The starting design is a 78-residue minibinder that lays two helices against its target, the co-chaperonin GroES.

Target sequence: MAAEVKTVIKPLGDRVVVKRIEEEPKTKGGIVLPDTAKEKPQKGKVIAVGTGRVLENGQRVPLEVKEGDIVVFAKYGGTEIEIDGEEYVILSERDLLAVLQ

Starting binder: SRERREELMRIYNRANRFFLRRMRRLGEEIERTMRKLERGEISAEEARRRIRDILDHGARALEVHIEISEDIARQMAQ

Co-folded model of the target and the binder:
């Protein structure tokens, strides 16, 4: 059962809602290895996208990602939220590092 | 197989297009920051901080893009 959002999340502006994709841990005993890099990136699935980025000239443009995309973002970027027992991350599109799909 | 290689190329092309657009946007942010500094709207210290943040993001995006590209290349060699 993949993450299920029972409440419609509608971010504004350049925001996106992402559900983290859990990487398999290297250890099976529940031990969480500390990050050894400065900011280890995370993967996630885009659940919802904002209404658009507003340019300096006032134009609104669609975001570069869409619902269902697999993205990479900084571990400490964004604000974590919980909806119906599931955790999501609200990020600015600017915090995305890459798109995988 | 041919099908697998074509799929990997589609993934790479999407990732590369996103990376290039991101780099362009970061450059535009640097230009905007420099214009605000020239107009006196921000201090030199604030401009330096913003440019450092922009370049740090670019470096992280580049690192991720390198890893993606290397993984795809490795898979294509299989």
């Amino acid at each position: 059962m993949a993450a299920e959002v029972k409440t419609v999340i509608k971010p504004l502006g350049d925001r996106v809602v992402v559900k983290r994709i859990e990487e398999e841990p290297k250890t099976k005993g529940g031990i969480v290895l500390p990050d050894t890099a400065k900011e280890k990136p995370q993967k996630g699935k885009v659940i919802a996208v904002g209404t658009g980025r507003v340019l300096e000239n006032g134009q609104r443009v669609p975001l570069e990602v869409k619902e269902g995309d697999i993205v990479v973002f900084a571990k400490y970027g964004g604000t974590e939220i919980e909806i119906d027992g599931e955790e999501y991350v609200i990020l600015s599109e600017r915090d995305l590092l890459a798109v995988l799909q | 197989s041919r099908e697998r290689r074509e799929e990997l190329m589609r993934i790479y092309n999407r990732a590369n297009r996103f990376f290039l657009r991101r780099m362009r946007r970061l450059g535009e942010e640097i230009e905007r920051t420099m214009r605000k500094l020239e107009r006196g709207e921000i201090s030199a210290e604030e401009a330096r901080r913003r440019i450092r943040d922009i370049l740090d993001h670019g470096a992280r995006a580049l690192e991720v893009h390198i890893e993606i590209s290397e993984d795809i290349a490795r898979q294509m060699a299989q």

On the binder's first helix, Phe18 rests against the target's Glu64, Ala98 and Val99, while Arg14, Arg22, Arg25 and Glu29 form salt bridges. On the second, Val64 and Ile68 meet hydrophobic residues in the target's strands, His57 hydrogen-bonds to its backbone, and Arg60 pairs with its Glu39.

All structures and effects here come from computation, not experiment. Each variant makes one mutation in the incumbent, the best binder design so far, and is compared with it.

## Variant 1: position 35

Does arginine 35 to histidine hurt or help predicted binding? Neither, so the starting design remains the incumbent. Neither side chain keeps a lasting contact with the target. Elsewhere, the binder's Arg22 loses its salt bridge to the target's Glu64, at no evident cost.

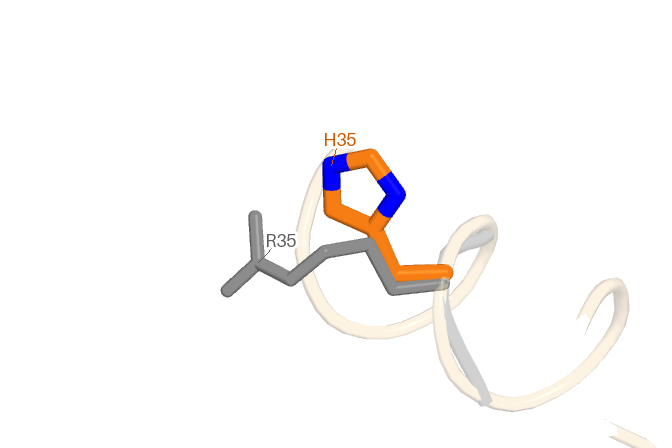
Arginine 35 to histidine, with the old binder overlaid on the new pose, the old side chain gray and the new orange; target residues, blue in close-ups, are too distant to appear. In every panel, a dashed line is a polar contact in that particular model; the discussion ignores those that don't recur across predictions.

## Variant 2: position 64

Is binding gained or reduced with valine 64 to phenylalanine? Greatly reduced, by prediction. Valine sits against Val72 and Leu97 in the target's strands, whereas the variant cannot be placed reliably on the target. Both side chains are hydrophobic, so size is the likely problem: a space that suits valine may have no room for a ring.

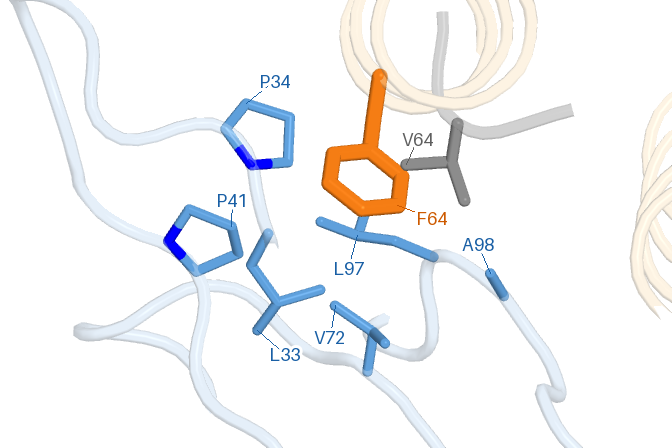
Valine 64 to phenylalanine, with target residues including Pro41, Val72 and Leu97.

## Variant 3: position 60

Is arginine 60 to lysine harmful or helpful? Neither, as modelled. The salt bridge to the target's Glu39 disappears, and lysine only grazes its Leu97. The positive charge is retained, and that particular pairing seems dispensable here.

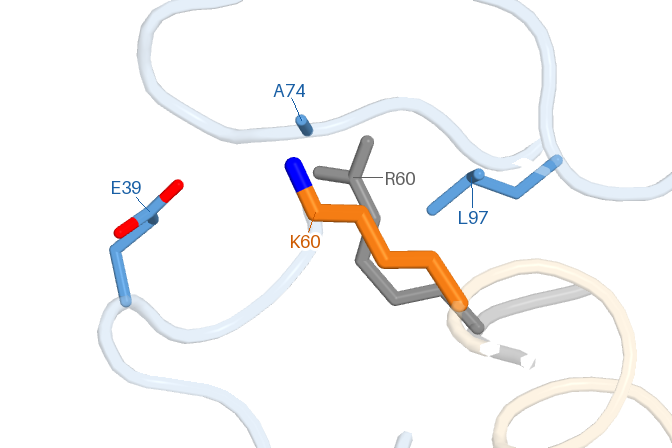
Arginine 60 to lysine, with the target's Glu39, Ala74 and Leu97.

## Variant 4: position 25

Does arginine 25 to histidine make the design bind better? No, predicted binding stays about the same. Arginine forms salt bridges with the target's Glu64 and Glu93 but also lies against its Arg53, a like charge. Histidine trades these for a hydrogen bond to Arg53, and the binder's Arg22 loses its bridge to Glu64 too. The new bond and reduced repulsion may offset the lost attraction.

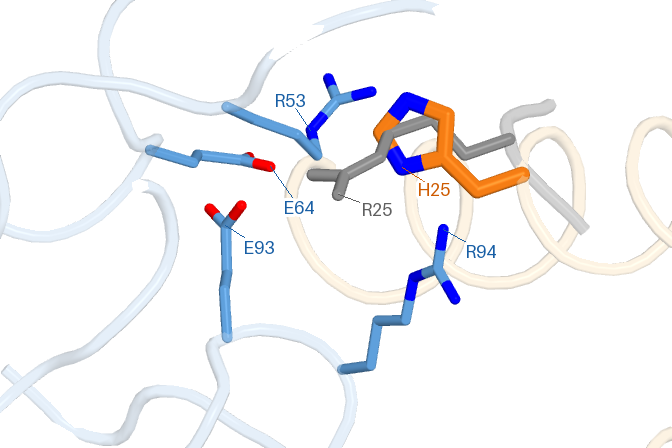
Arginine 25 to histidine, with the target's Arg53, Glu64, Glu93 and Arg94.

## Variant 5: position 14

Does arginine 14 to glycine hurt or help? Neither, according to the calculation. Arginine pairs with the target's Asp69, leans on its Val99 and hydrogen-bonds to its backbone at Gln101, and glycine keeps none of this. Removing a positive charge near the target's Lys66 may compensate, but the contacts do not fully explain the tolerance.

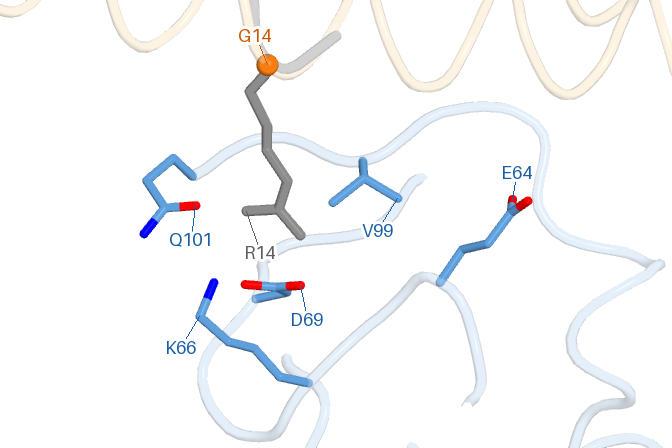
Arginine 14 to glycine, with target residues including Lys66, Asp69, Val99 and Gln101.

## Variant 6: position 18

Is binding gained or reduced with phenylalanine 18 to arginine? Predicted binding falls sharply. The ring lies against the target's Glu64, Ala98 and Val99, and with arginine no dependable binding arrangement emerges. Despite the nearby glutamate, this patch appears to need a broad nonpolar surface more than a complementary charge.

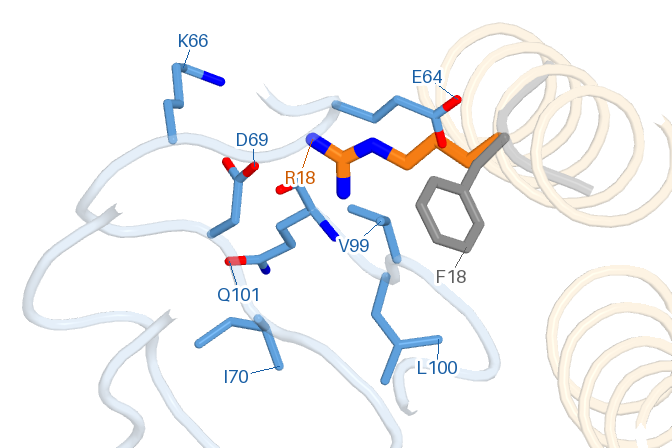
Phenylalanine 18 to arginine, overlaid on the incumbent's pose, with target residues including Glu64, Asp69 and Val99.

## Variant 7: position 11

Is isoleucine 11 to glutamate harmful or helpful? Very harmful, the model predicts. Isoleucine only brushes the target's Leu100, yet the variant has no convincing placement. So light a contact hardly explains the loss. One possibility is that glutamate would have to shed water beside the leucine, with no positive partner to repay the cost.

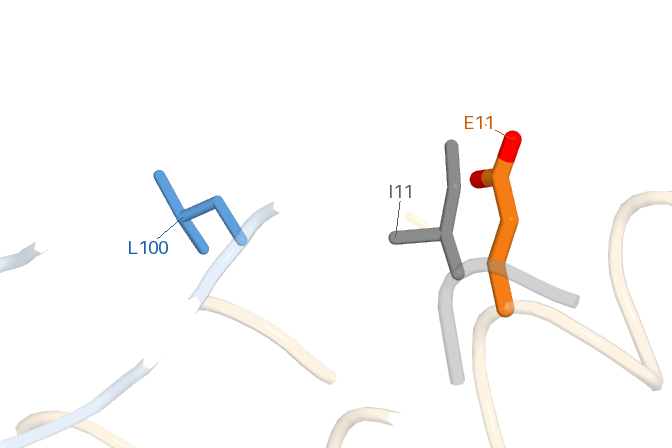
Isoleucine 11 to glutamate, overlaid on the incumbent's pose, with the target's Leu100.

## Variant 8: position 67

Does glutamate 67 to alanine make the design bind better? Yes, predicted binding rises greatly, and this variant becomes the incumbent. Glutamate has no stable partner, whereas alanine settles against Pro34 in a target loop. A methyl group plausibly suits proline's nonpolar ring better than a carboxylate does, and alanine also favors a helix. The gain comes even though the binder's Arg22 loses its salt bridge to the target's Glu64.

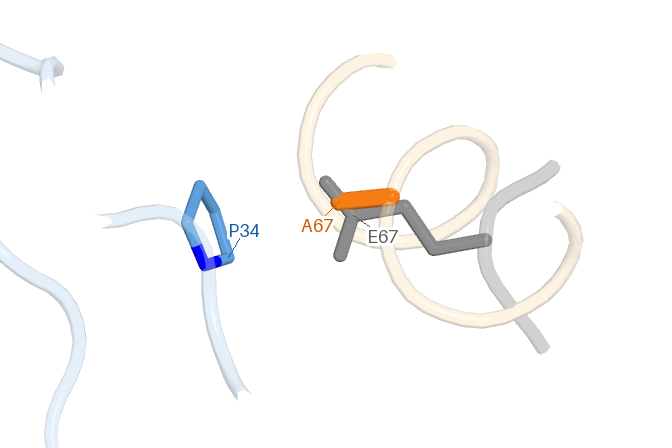
Glutamate 67 to alanine, with the target's Pro34.

## Variant 9: position 18

With Ala67 carried forward in the binder, does phenylalanine 18 to tyrosine hurt or help? It hurts predicted binding. Both rings touch the target's Glu64, Ala98 and Val99, but surrounding contacts shift. The binder's Arg14 and Arg22 lose hydrogen bonds to the target's backbone, while Arg25 gains one and Arg22 gains a salt bridge to the target's Glu93. The added hydroxyl may be awkward to accommodate, though these mixed changes point to no single cause.

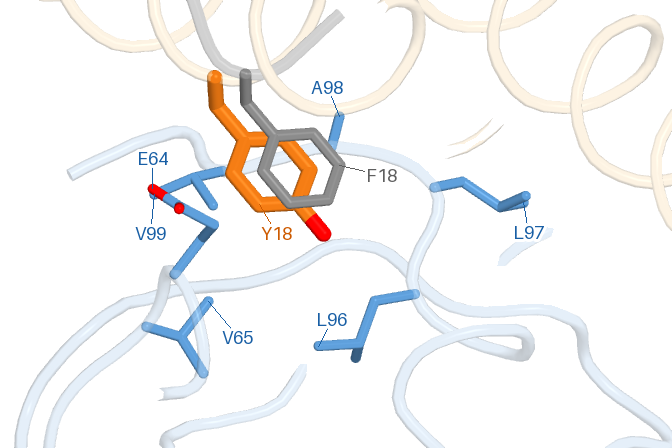
Phenylalanine 18 to tyrosine, with target residues including Glu64, Ala98 and Val99.

## Variant 10: position 18

Is binding gained or reduced with phenylalanine 18 to isoleucine? Much reduced, in the prediction. Without the ring against the target's Glu64, Ala98 and Val99, the binder's position becomes uncertain. Hydrophobicity alone seems insufficient, as a shorter, branched side chain probably cannot cover the same surface.

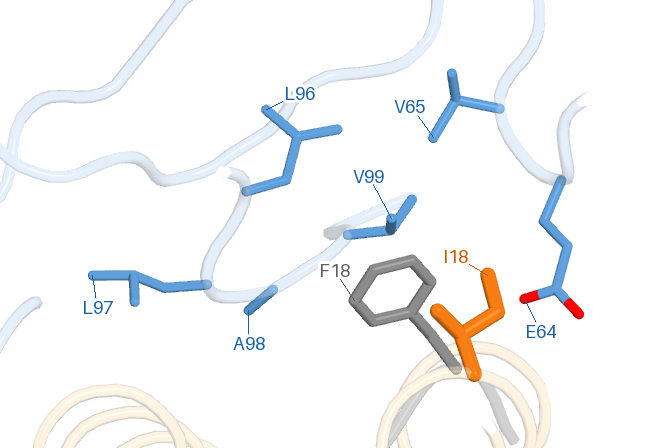
Phenylalanine 18 to isoleucine, with the target's Glu64, Val65 and Leu96 through Val99.

## Variant 11: position 22

Is arginine 22 to tryptophan harmful or helpful? Harmful, as computed. The hydrogen bond to the target's backbone moves from Glu93 to Leu96, and the binder's Phe18 gains contact with the target's Leu97. However, the binder's His57 loses both its contact with the target's Asp95 and its own bond to Leu96. The bulky indole may be unsettling that histidine.

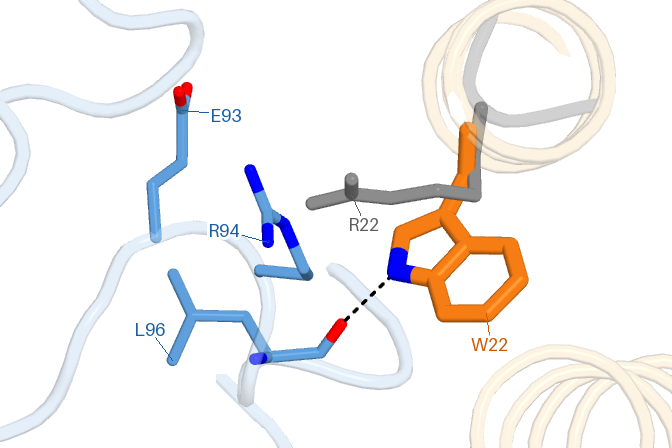
Arginine 22 to tryptophan, with the target's Glu93, Arg94 and Leu96.

## Variant 12: position 57

Does histidine 57 to isoleucine make the design bind better? No, it is expected to bind worse. Histidine hydrogen-bonds to the target's backbone at Arg94 and Leu96 and touches Asp95 between them. Isoleucine merely rests on Arg94. Its side chain cannot form hydrogen bonds, which probably leaves this backbone without a polar partner.

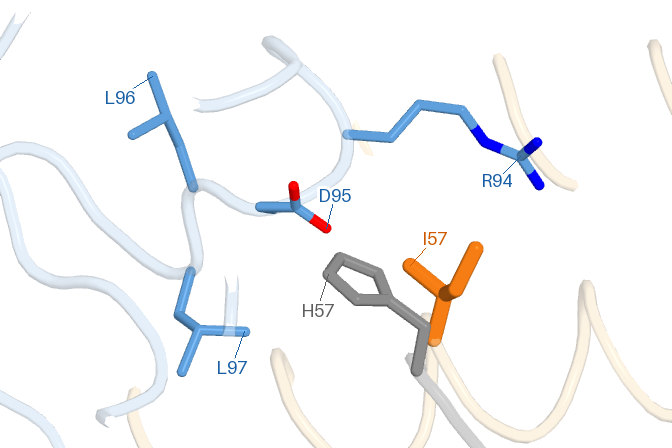
Histidine 57 to isoleucine, with the target's Arg94 through Leu97.

## Variant 13: position 22

Does arginine 22 to lysine hurt or help? It helps predicted binding, so Lys22 joins Ala67 in the new incumbent. Arginine bonds to the target's backbone at Glu93, while lysine reaches it at Arg94 and Leu96. The binder's His57 gives up its bond to Leu96, and its Arg14 gains one to the target's backbone at Glu64. Lysine's compact charged tip may fit among the carbonyl oxygens better than either arginine or tryptophan does.

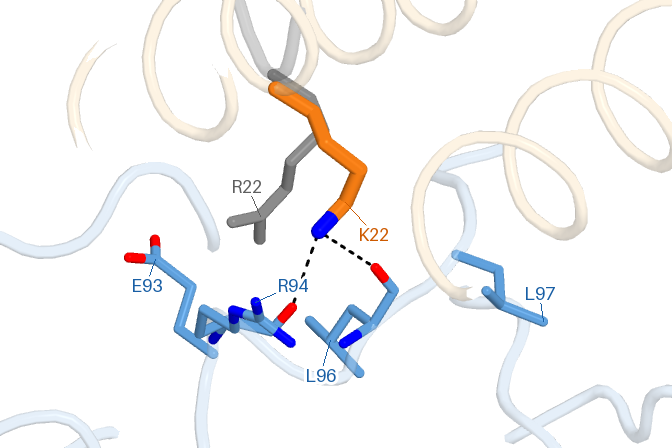
Arginine 22 to lysine, with the target's Glu93, Arg94, Leu96 and Leu97.

## Variant 14: position 61

Is binding gained or reduced with alanine 61 to glutamate? Reduced, by prediction. Alanine just reaches the target's Leu97, and glutamate makes fuller contact with it. The binder's Lys22 adds a bond to the target's backbone at Glu93, but its His57 loses contact with the target's Asp95. More contact need not help: pressing a charge against leucine probably costs more than it returns.

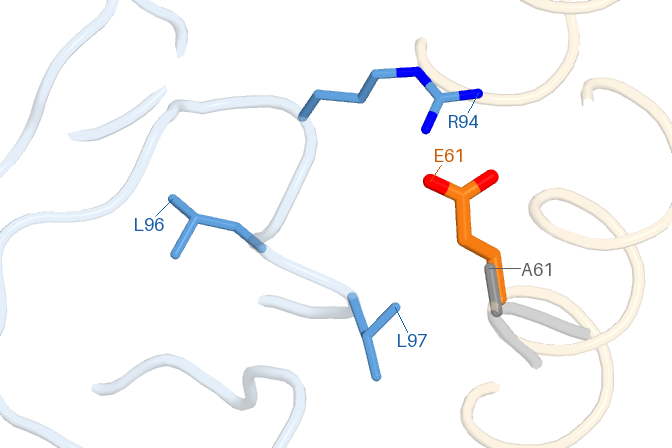
Alanine 61 to glutamate, with the target's Arg94, Leu96 and Leu97.

## Variant 15: position 14

Is arginine 14 to alanine harmful or helpful? Harmful, the model suggests. Arginine now bonds to the target's backbone at Glu64 and Gln101, besides pairing with its Asp69 and touching its Val99. Alanine only rests against Gln101. Gains elsewhere, including a backbone hydrogen bond between the binder's Ala15 and the target's Val99, do not make up the difference. Since glycine is tolerated in the starting design, this arginine's value may depend on the surrounding interface.

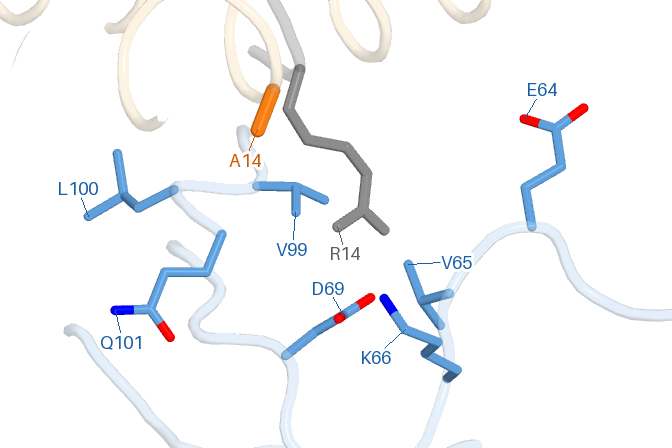
Arginine 14 to alanine, with target residues including Glu64, Asp69, Val99 and Gln101.

## Variant 16: position 74

Does arginine 74 to tyrosine make the design bind better? No, computed binding is about the same, and the incumbent stays. Neither residue engages the target consistently from this spot near the end of the second helix, so the ring presumably has little to offer.

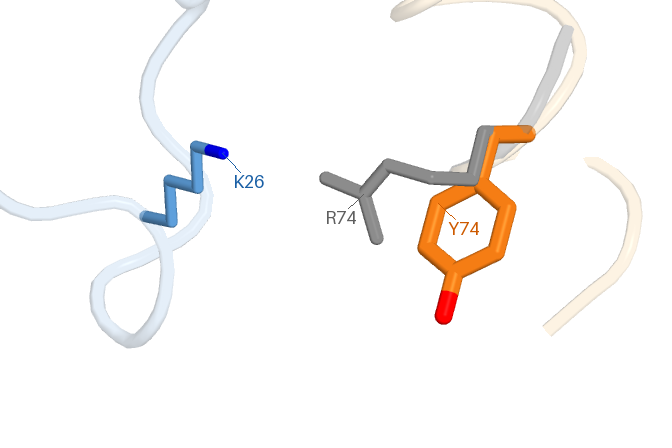
Arginine 74 to tyrosine, with the target's Lys26.

## Variant 17: position 18

Does phenylalanine 18 to glycine hurt or help? It hurts predicted binding severely. In the incumbent, the ring covers the target's Leu96, Ala98 and Val99, and without it the model finds no trustworthy complex. Glycine removes that nonpolar surface and may also loosen the helix.

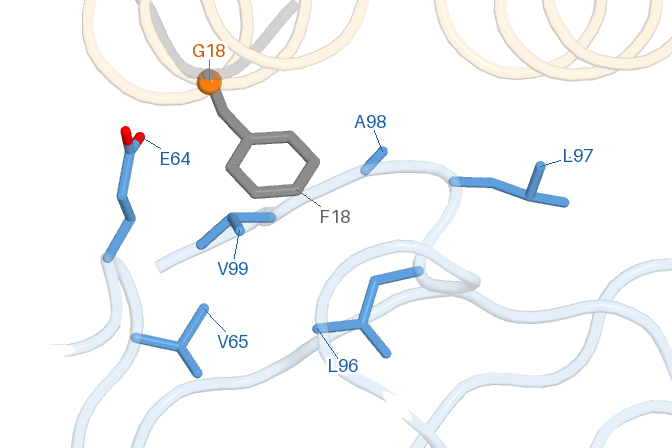
Phenylalanine 18 to glycine, overlaid on the incumbent's pose, with target residues including Leu96, Ala98 and Val99.

## Variant 18: position 25

Is binding gained or reduced with arginine 25 to histidine in the present incumbent? Reduced, as modelled. Arginine lies against the target's Arg53 and pairs with its Glu93, while histidine holds no lasting contact. In the starting design, the same mutation gains a hydrogen bond to Arg53. Its absence here may explain why losing the salt bridge now matters.

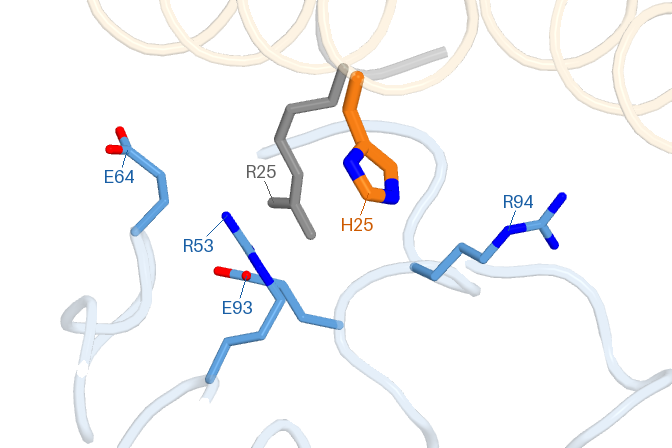
Arginine 25 to histidine, with the target's Arg53, Glu64, Glu93 and Arg94.

## Variant 19: position 60

Is arginine 60 to lysine harmful or helpful in the present incumbent? Neither, by prediction, so arginine stays. Both side chains lie against the target's Glu39 and form a salt bridge with it, which suggests that either positive residue serves.

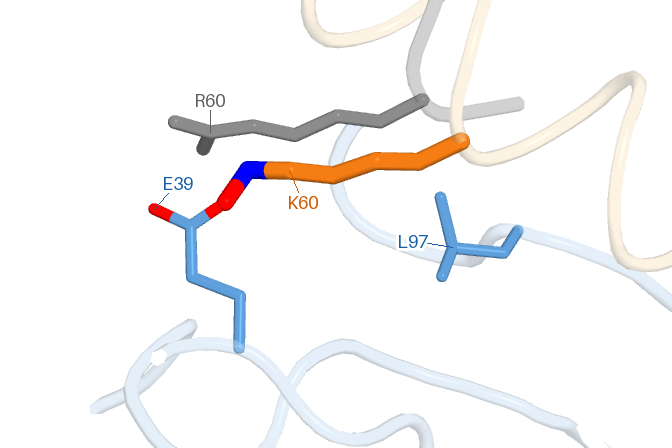
Arginine 60 to lysine, with the target's Glu39 and Leu97.

## What GroES wants from a binder

The best design overall is variant 13, which combines glutamate 67 to alanine with arginine 22 to lysine. Its interface is modelled with confidence, and it is predicted to bind far better than the starting design.

Final binder: SRERREELMRIYNRANRFFLRKMRRLGEEIERTMRKLERGEISAEEARRRIRDILDHGARALEVHIAISEDIARQMAQ

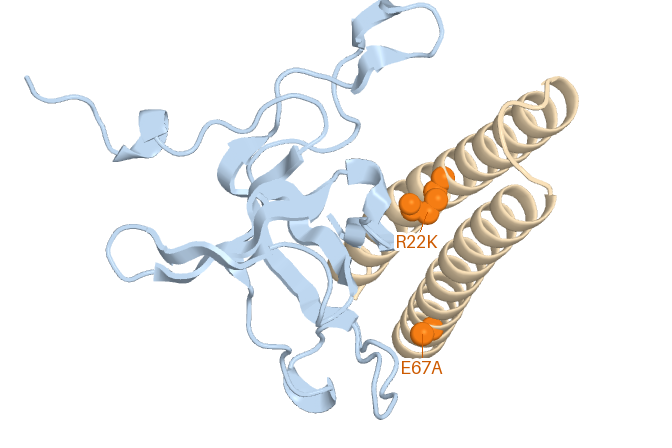
The final complex, with the target pale blue, the binder pale orange and the changed side chains, Lys22 and Ala67, as orange spheres.

The predictions favor a closely fitted nonpolar center along the target's Leu96 to Leu100. Binder position 18 prefers phenylalanine: tyrosine is worse, and isoleucine, arginine and glycine are far worse. Position 64 suits valine much better than a large ring, and position 67 suits alanine against the target's Pro34. Glutamate is best avoided at binder positions 11, 61 and 67, all near nonpolar target residues.

Around that center, the predictions favor polar side chains that reach the target's backbone from Arg94 to Leu96, with the binder's Lys22 preferred to arginine or tryptophan and its His57 to isoleucine. The binder's Arg14 and Arg25, paired with the target's Asp69 and Glu93, are worth keeping in the final interface, although each tolerates a replacement in the starting one. Binder position 60 accepts arginine or lysine, and the mutations tried at positions 35 and 74, outside the contact surface, make little predicted difference.